An acidic helix beside an exposed hydrophobic patch poses a double problem: a binder must cover the nonpolar surface while leaving each carboxylate either water or a polar partner. Such a site occurs on a DUF7661 domain-containing protein from Pseudomonas, paired here with a nanobody.

Target sequence: MMIYDVFGKLLGVRKAGEHWQVFRVDTGEGKHSRMHEVVIPDFVTEGEIAAWLDDIYHESARGPHREVKRLQ

Starting nanobody: QVQLQESGGGLVQPGSSLRLSCAASGFSFEYRYMHWVRQAPGKGPEWVSSIGAKGRFINYATSVKGRFSISRDNPSKTLYLQMNSLRPEDSAVYYCARDKYKSGSELLEYLEYRGQGTQVTVSS

A model of the two together, with the target as the first chain:
Amino acid sequence: MMIYDVFGKLLGVRKAGEHWQVFRVDTGEGKHSRMHEVVIPDFVTEGEIAAWLDDIYHESARGPHREVKRLQ
Amino acid sequence: QVQLQESGGGLVQPGSSLRLSCAASGFSFEYRYMHWVRQAPGKGPEWVSSIGAKGRFINYATSVKGRFSISRDNPSKTLYLQMNSLRPEDSAVYYCARDKYKSGSELLEYLEYRGQGTQVTVSS
Repeated sequence: MMIYDVFGKLLGVRKAGEHWQVFRVDTGEGKHSRMHEVVIPDFVTEGEIAAWLDDIYHESARGPHREVKRLQ
Repeated sequence: QVQLQESGGGLVQPGSSLRLSCAASGFSFEYRYMHWVRQAPGKGPEWVSSIGAKGRFINYATSVKGRFSISRDNPSKTLYLQMNSLRPEDSAVYYCARDKYKSGSELLEYLEYRGQGTQVTVSS
């Protein structure tokens, strides 16, 4: 599962079949929960996911959290 | 309060072009995915196209791909649909829609459309 720092919040993304699944990731416990309200379109490639999340969440950008970063 | 106002429809012949506009207000247009949805008489609504907040991640329904082009101008809070090579089956009321959950979903339950729509009629 890919992990992104989304303006200070950790989100996980994985491909299930041809669809993307998005999870909120709890730091330090390894738990994650499905975020059904976040729908990455199927045509978005893995390399584009960070940019896609930046577009969706950019209004949350503050201080040192200026961009979405892939952590793993 | 959220306002969406569509314009640019009309009665045209097959093969014609039209450009639809949607003036948006009452929300942060520049941070929201926007969509076009259409509804023909006696039918349910049909998703047409989507565009991401910064004008990227564009998608189309297969029935319009290659003929329609979605765009946006964030400074003027305006969404556009350029419709080329119009066919009788494109006849419908066209609505612009705001994405309910900050997603790029084509699923209608994820979309809010509140305007009056603009009528497009394609007939010979």

All structures and outcomes are computed predictions, untested by experiment. Numbering runs sequentially along each chain, without an antibody scheme, and residues are the nanobody's unless marked as the target's.

Initially, K54 and R56 in CDR2 pair with target D55, while F57 and CDR1's Y33 lie against target W52. CDR3 follows the loop around target V39, and its K102 reaches target E59. Each variant is compared with the parent sequence, the best design so far, and its mutations are kept only if it ranks higher.

## Variant 1

I58V/K102W is predicted to be harmful. In the parent sequence, I58 grazes target F43, and K102 touches target I56 and forms a salt bridge with target E59. Tryptophan cannot supply that charge, a possible cause, but the variant has no reliable pose to inspect.

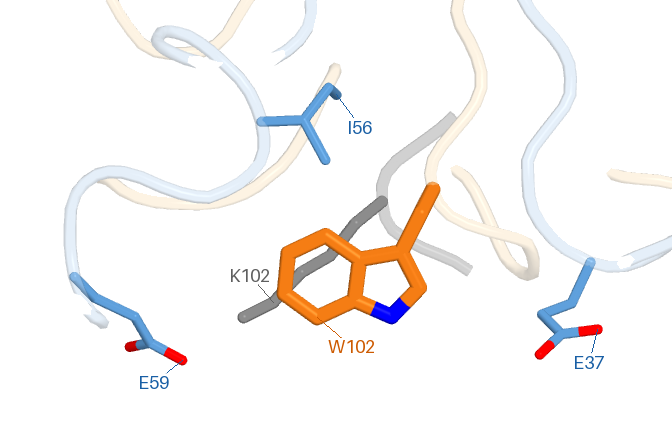
K102W near target E37, I56 and E59, with the old side chain gray, the new one orange and target residues blue. Only one of the repeated predictions is pictured each time, with dashes for its possible hydrogen bonds; the text counts only contacts that most of the models share.

## Variant 2

Y33F/R56W ranks lower. It removes the hydroxyl of Y33, a hydrogen-bonding partner of target W52, and the charge that pairs with target D55. Either loss could matter, though the binder's placement is too uncertain to tell.

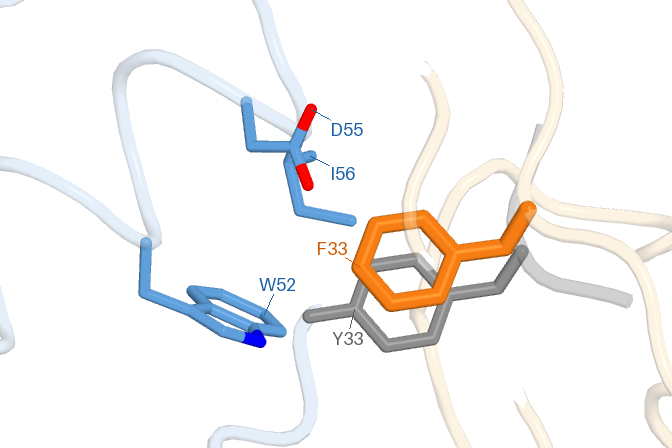
Y33F beside target W52, D55 and I56.

## Variant 3

K54R is predicted to be harmless, but is not kept. Arginine reproduces lysine's salt bridges with target D54 and D55 and its packing against target H58, suggesting that either long cation serves.

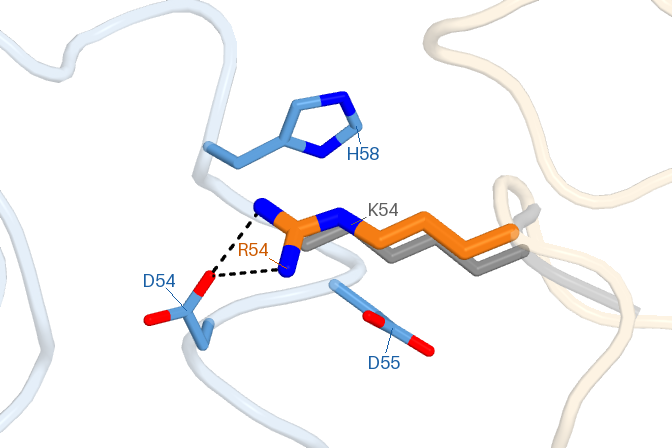
K54R with target D54, D55 and H58.

## Variant 4

With F57Y/Y101K/G104V, predicted binding is weaker, and no dependable pose emerges. Tyrosine adds a hydroxyl where F57 meets a largely nonpolar patch, lysine replaces a ring resting on target E37, and valine adds bulk where G104 bonds backbone to backbone with target V39. Any of these could be responsible.

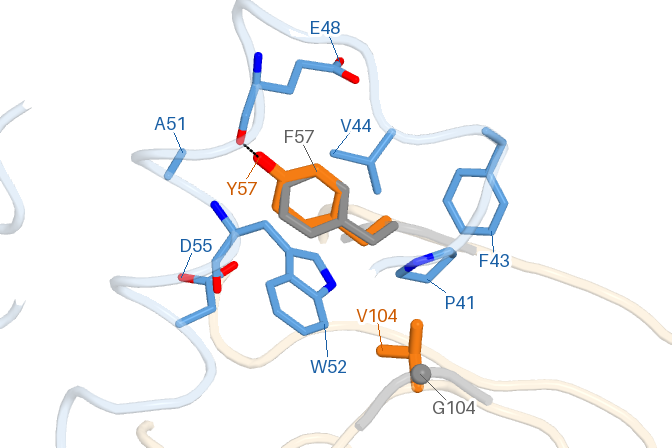
F57Y and G104V among target residues including P41, F43, V44 and W52.

## Variant 5

K54R/Y101G/K102R is predicted to be tolerated, leaving the parent sequence in place. G101 loses contact with target E37. R102 keeps the salt bridge to target E59, adding packing against target V38 and Y57 and a backbone hydrogen bond to target V39. Gains and losses may cancel.

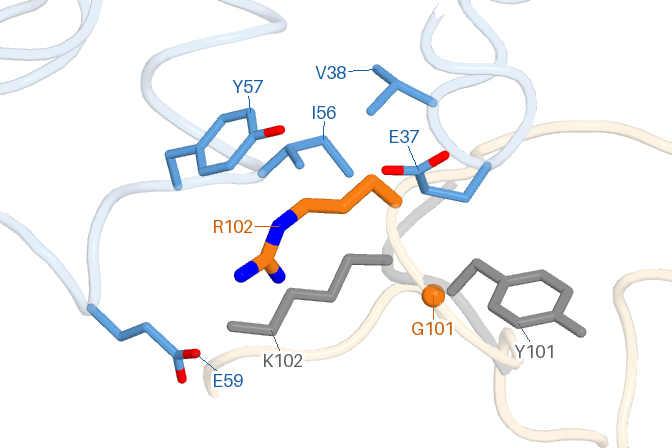
K102R and Y101G with target E37, V38, I56, Y57 and E59.

## Variant 6

G52S/K54R/K102R is predicted to be helpful and becomes the parent sequence. Where glycine made no lasting contact, S52 hydrogen-bonds to target D55, as do the backbones of A53, R54 and R56. R102 also reaches target Y57 and the backbone of target I56. Surrounding a carboxylate with donors plausibly repays the cost of stripping away its water, although serine's contribution is not isolated.

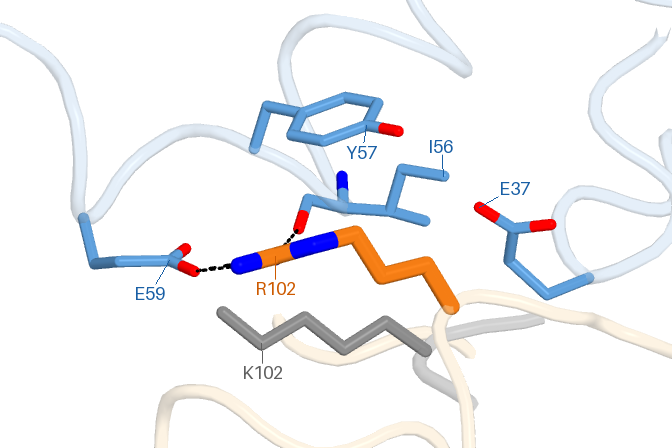
K102R near target E37, I56, Y57 and E59.

## Variant 7

E30R/S52G/R102K is predicted to be damaging. Position 30 has no steady contact before or after. Target D55 loses its hydrogen bonds from S52 and the backbones of A53 and R54, though it gains a salt bridge from R54, and K102 retains only the pairing with target E59. The two reversions are the likelier cause.

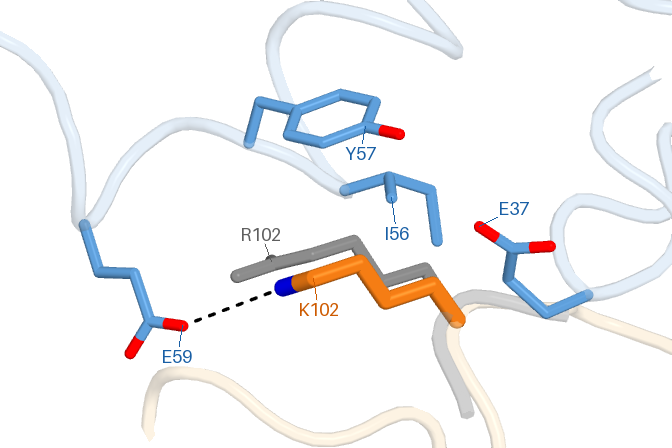
R102K near target E37, I56, Y57 and E59.

## Variant 8

Predicted binding is stronger with A53P/R56Y, and both mutations carry forward. Proline gives up alanine's backbone hydrogen bond to target D55 and rests against target I56, while Y56 preserves its own backbone bond to target D55. Proline may also stiffen CDR2, but the gain belongs to the pair.

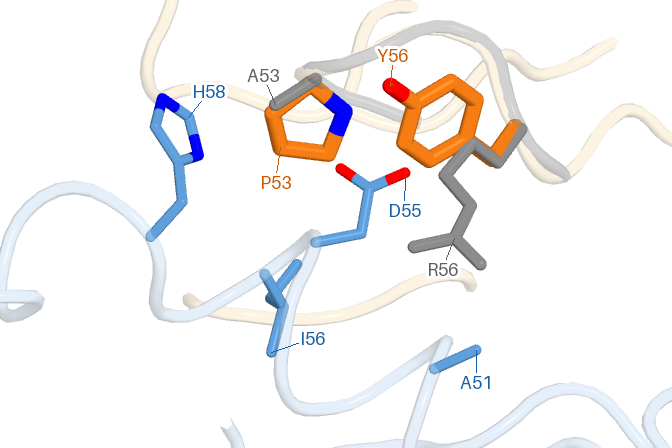
R56Y and A53P with target A51, D55, I56 and H58.

## Variant 9

Y56R/R102Y ranks lower. R56 gains salt bridges with target D54 and D55, whereas Y102 keeps arginine's packing but loses the salt bridge to target E59 and a backbone bond to target E37. Charge added in CDR2 apparently fails to compensate.

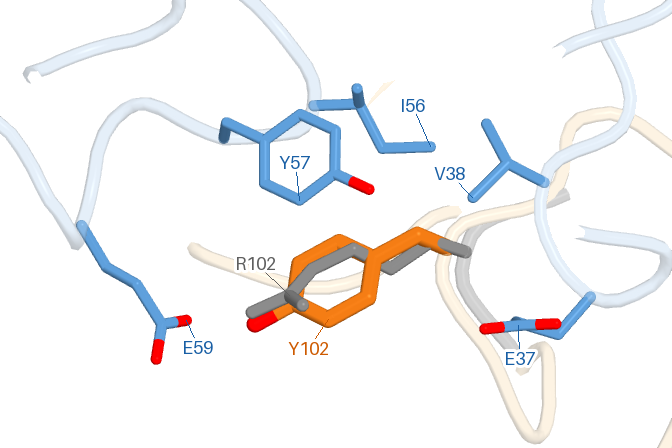
R102Y beside target E37, V38, I56, Y57 and E59.

## Variant 10

Y33V/P53K is predicted to be severely harmful. Both original residues touch target I56, and Y33 also packs against and hydrogen-bonds to target W52. A short valine and a charged lysine probably cover this nonpolar surface poorly, though the variant cannot be placed with confidence.

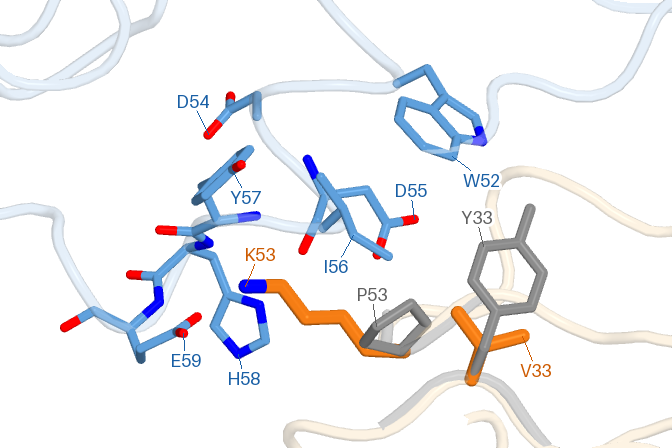
P53K and Y33V, laid onto the parent sequence's pose, near target W52, D55 and I56.

## Variant 11

D99N is predicted to be advantageous and joins the parent sequence. Neither residue steadily touches the target, so the effect appears indirect. New hydrogen bonds link R54 to target H58, Y101 to target E59 and R102 to target S60, while Y31 leaves target H58 and CDR3 loses contacts with target E37. Removing a negative charge may ease repulsion from the acidic site or let CDR3 settle differently.

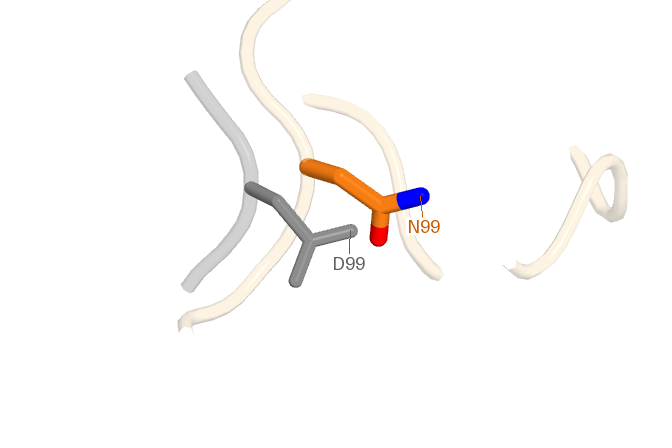
D99N, with no target residue close enough to draw.

## Variant 12

S52H ranks far lower. The hydrogen bond to target D55 disappears, histidine only brushes target A51, and the nanobody adopts a different pose. The ring is probably too large for the space serine occupies.

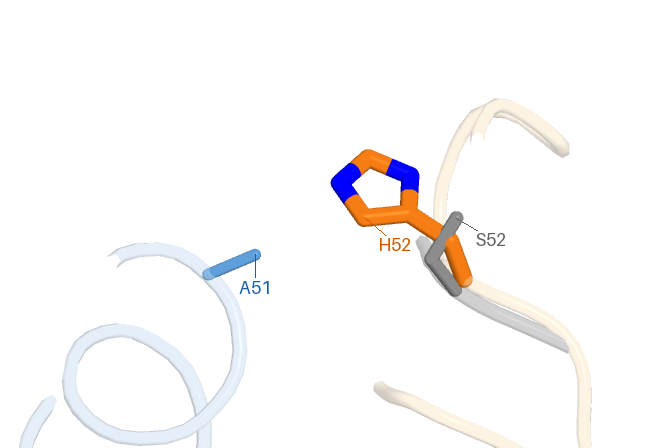
S52H near target A51, with the parent binder laid onto the variant's pose.

## Variant 13

R54K is predicted to be tolerated, and the parent sequence keeps arginine. Lysine loses the hydrogen bond to target H58 but preserves the packing and the backbone bond to target D55. Again the two cations seem interchangeable.

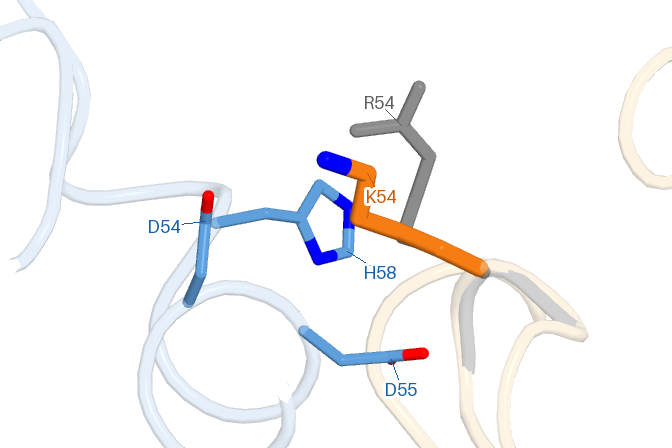
R54K with target D54, D55 and H58.

## Variant 14

Predicted binding is weaker for G55I/R102Y. Position 55 merely skims target D55 with either residue. Y102 trades the salt bridge with target E59 for a hydrogen bond and loses target I56 and S60, while gaining packing on target E37 and V38. Suspicion again falls on R102Y, though it is not tested alone.

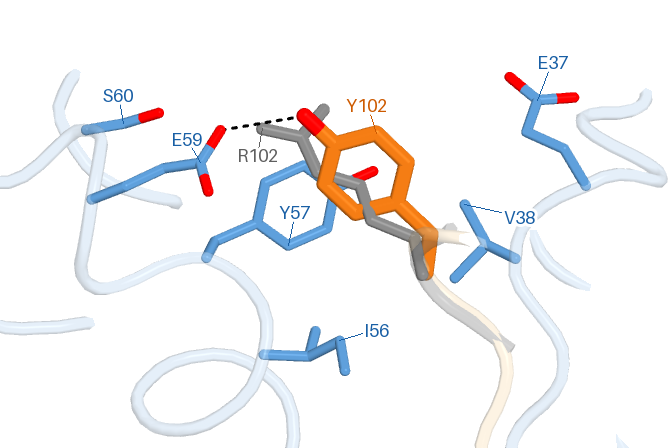
R102Y among target E37, V38, I56, Y57, E59 and S60.

## Variant 15

S103Y is predicted to be highly damaging. Serine sits against target V39, whereas tyrosine lies on target E37 and V38. Next door, R102 loses its backbone bond to target V39 and its packing on target I56, and Y101 releases target E59. The added bulk seems to displace the loop.

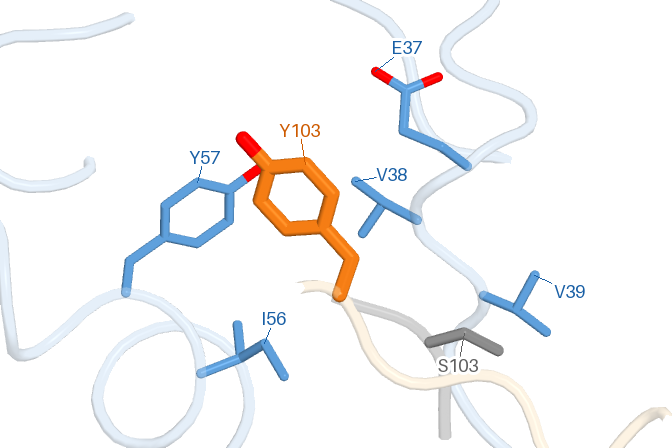
S103Y near target E37, V38, V39, I56 and Y57.

## Variant 16

Y31W/S105T ranks lower. The larger residues keep their respective partners, target E59 and V39, while R102 loses its packing against target I56. These contacts offer no clear explanation.

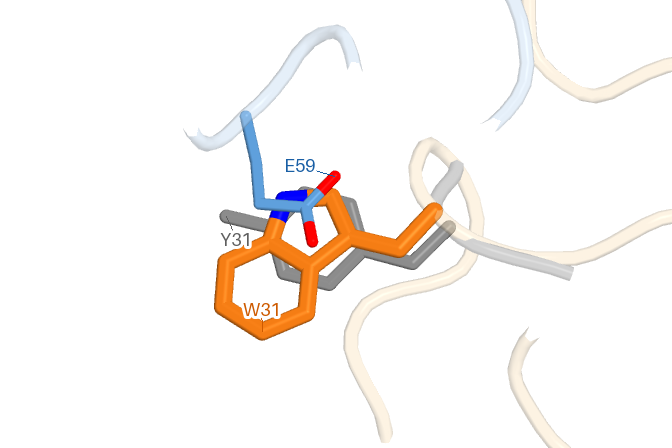
Y31W beside target E59.

## Variant 17

With Y56F/Y101V/S103G, predicted binding is much weaker. F56 retains tyrosine's contacts, which points toward CDR3. There, V101 exchanges a hydrogen bond to target E59 for packing on target E37 and V39, G103 makes only glancing contacts, and R102 loses its bonds to target V39 and S60 while gaining one to the backbone of target I56. Glycine may leave the loop too flexible.

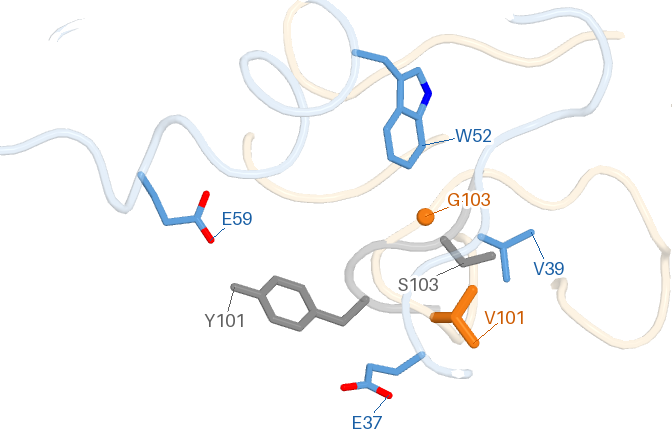
S103G and Y101V with target E37, V39, W52 and E59.

## Variant 18

F57M is predicted to be harmful. Methionine still meets target E48, A51 and W52 but no longer covers target F43 and V44. Elsewhere, E106 picks up target F43 and R102 loses its bond to target S60. A flexible chain appears to fill this broad patch less well than a flat ring.

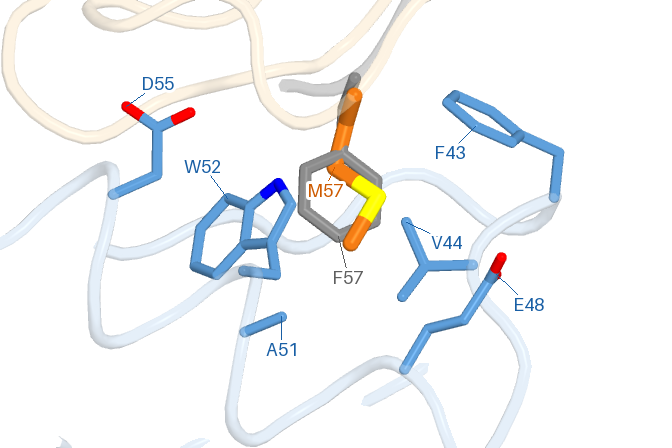
F57M among target F43, V44, E48, A51, W52 and D55.

## The resulting design

The best design is variant 11, carrying G52S/A53P/K54R/R56Y/D99N/K102R. It ranks far higher than the start, and its interface is predicted with confidence.

Final sequence: QVQLQESGGGLVQPGSSLRLSCAASGFSFEYRYMHWVRQAPGKGPEWVSSISPRGYFINYATSVKGRFSISRDNPSKTLYLQMNSLRPEDSAVYYCARNKYRSGSELLEYLEYRGQGTQVTVSS

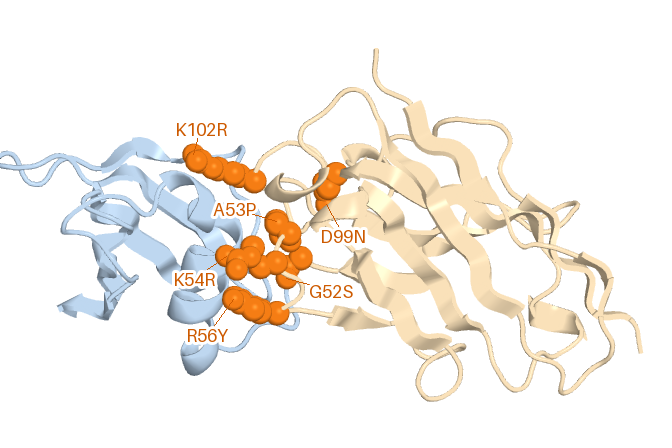
The final complex, with the target pale blue, the binder pale orange and side chains that differ from the start as orange spheres.

On the acidic helix, the predictions favor well-placed hydrogen-bond donors. A small serine at 52 joins the backbones of residues 54 and 56 around target D55, with either lysine or arginine serving at 54. Arginine at 102 combines a salt bridge to target E59 with packing on target I56 and Y57, and Y101 gives that glutamate a second partner. Away from direct contact, neutral asparagine is preferred to aspartate at 99.

On the nonpolar surface, they favor aromatic rings at 33 and 57 against target W52, and proline at 53 against target I56, in company with tyrosine at 56. A compact S103 and G104 suit the stretch where CDR3 bonds backbone to backbone with target V39.

The clearest things to avoid are bulky rings at 52 or 103 and methionine in place of F57. Combined mutations also argue, less directly, against replacing Y33 or putting an aromatic residue at 102.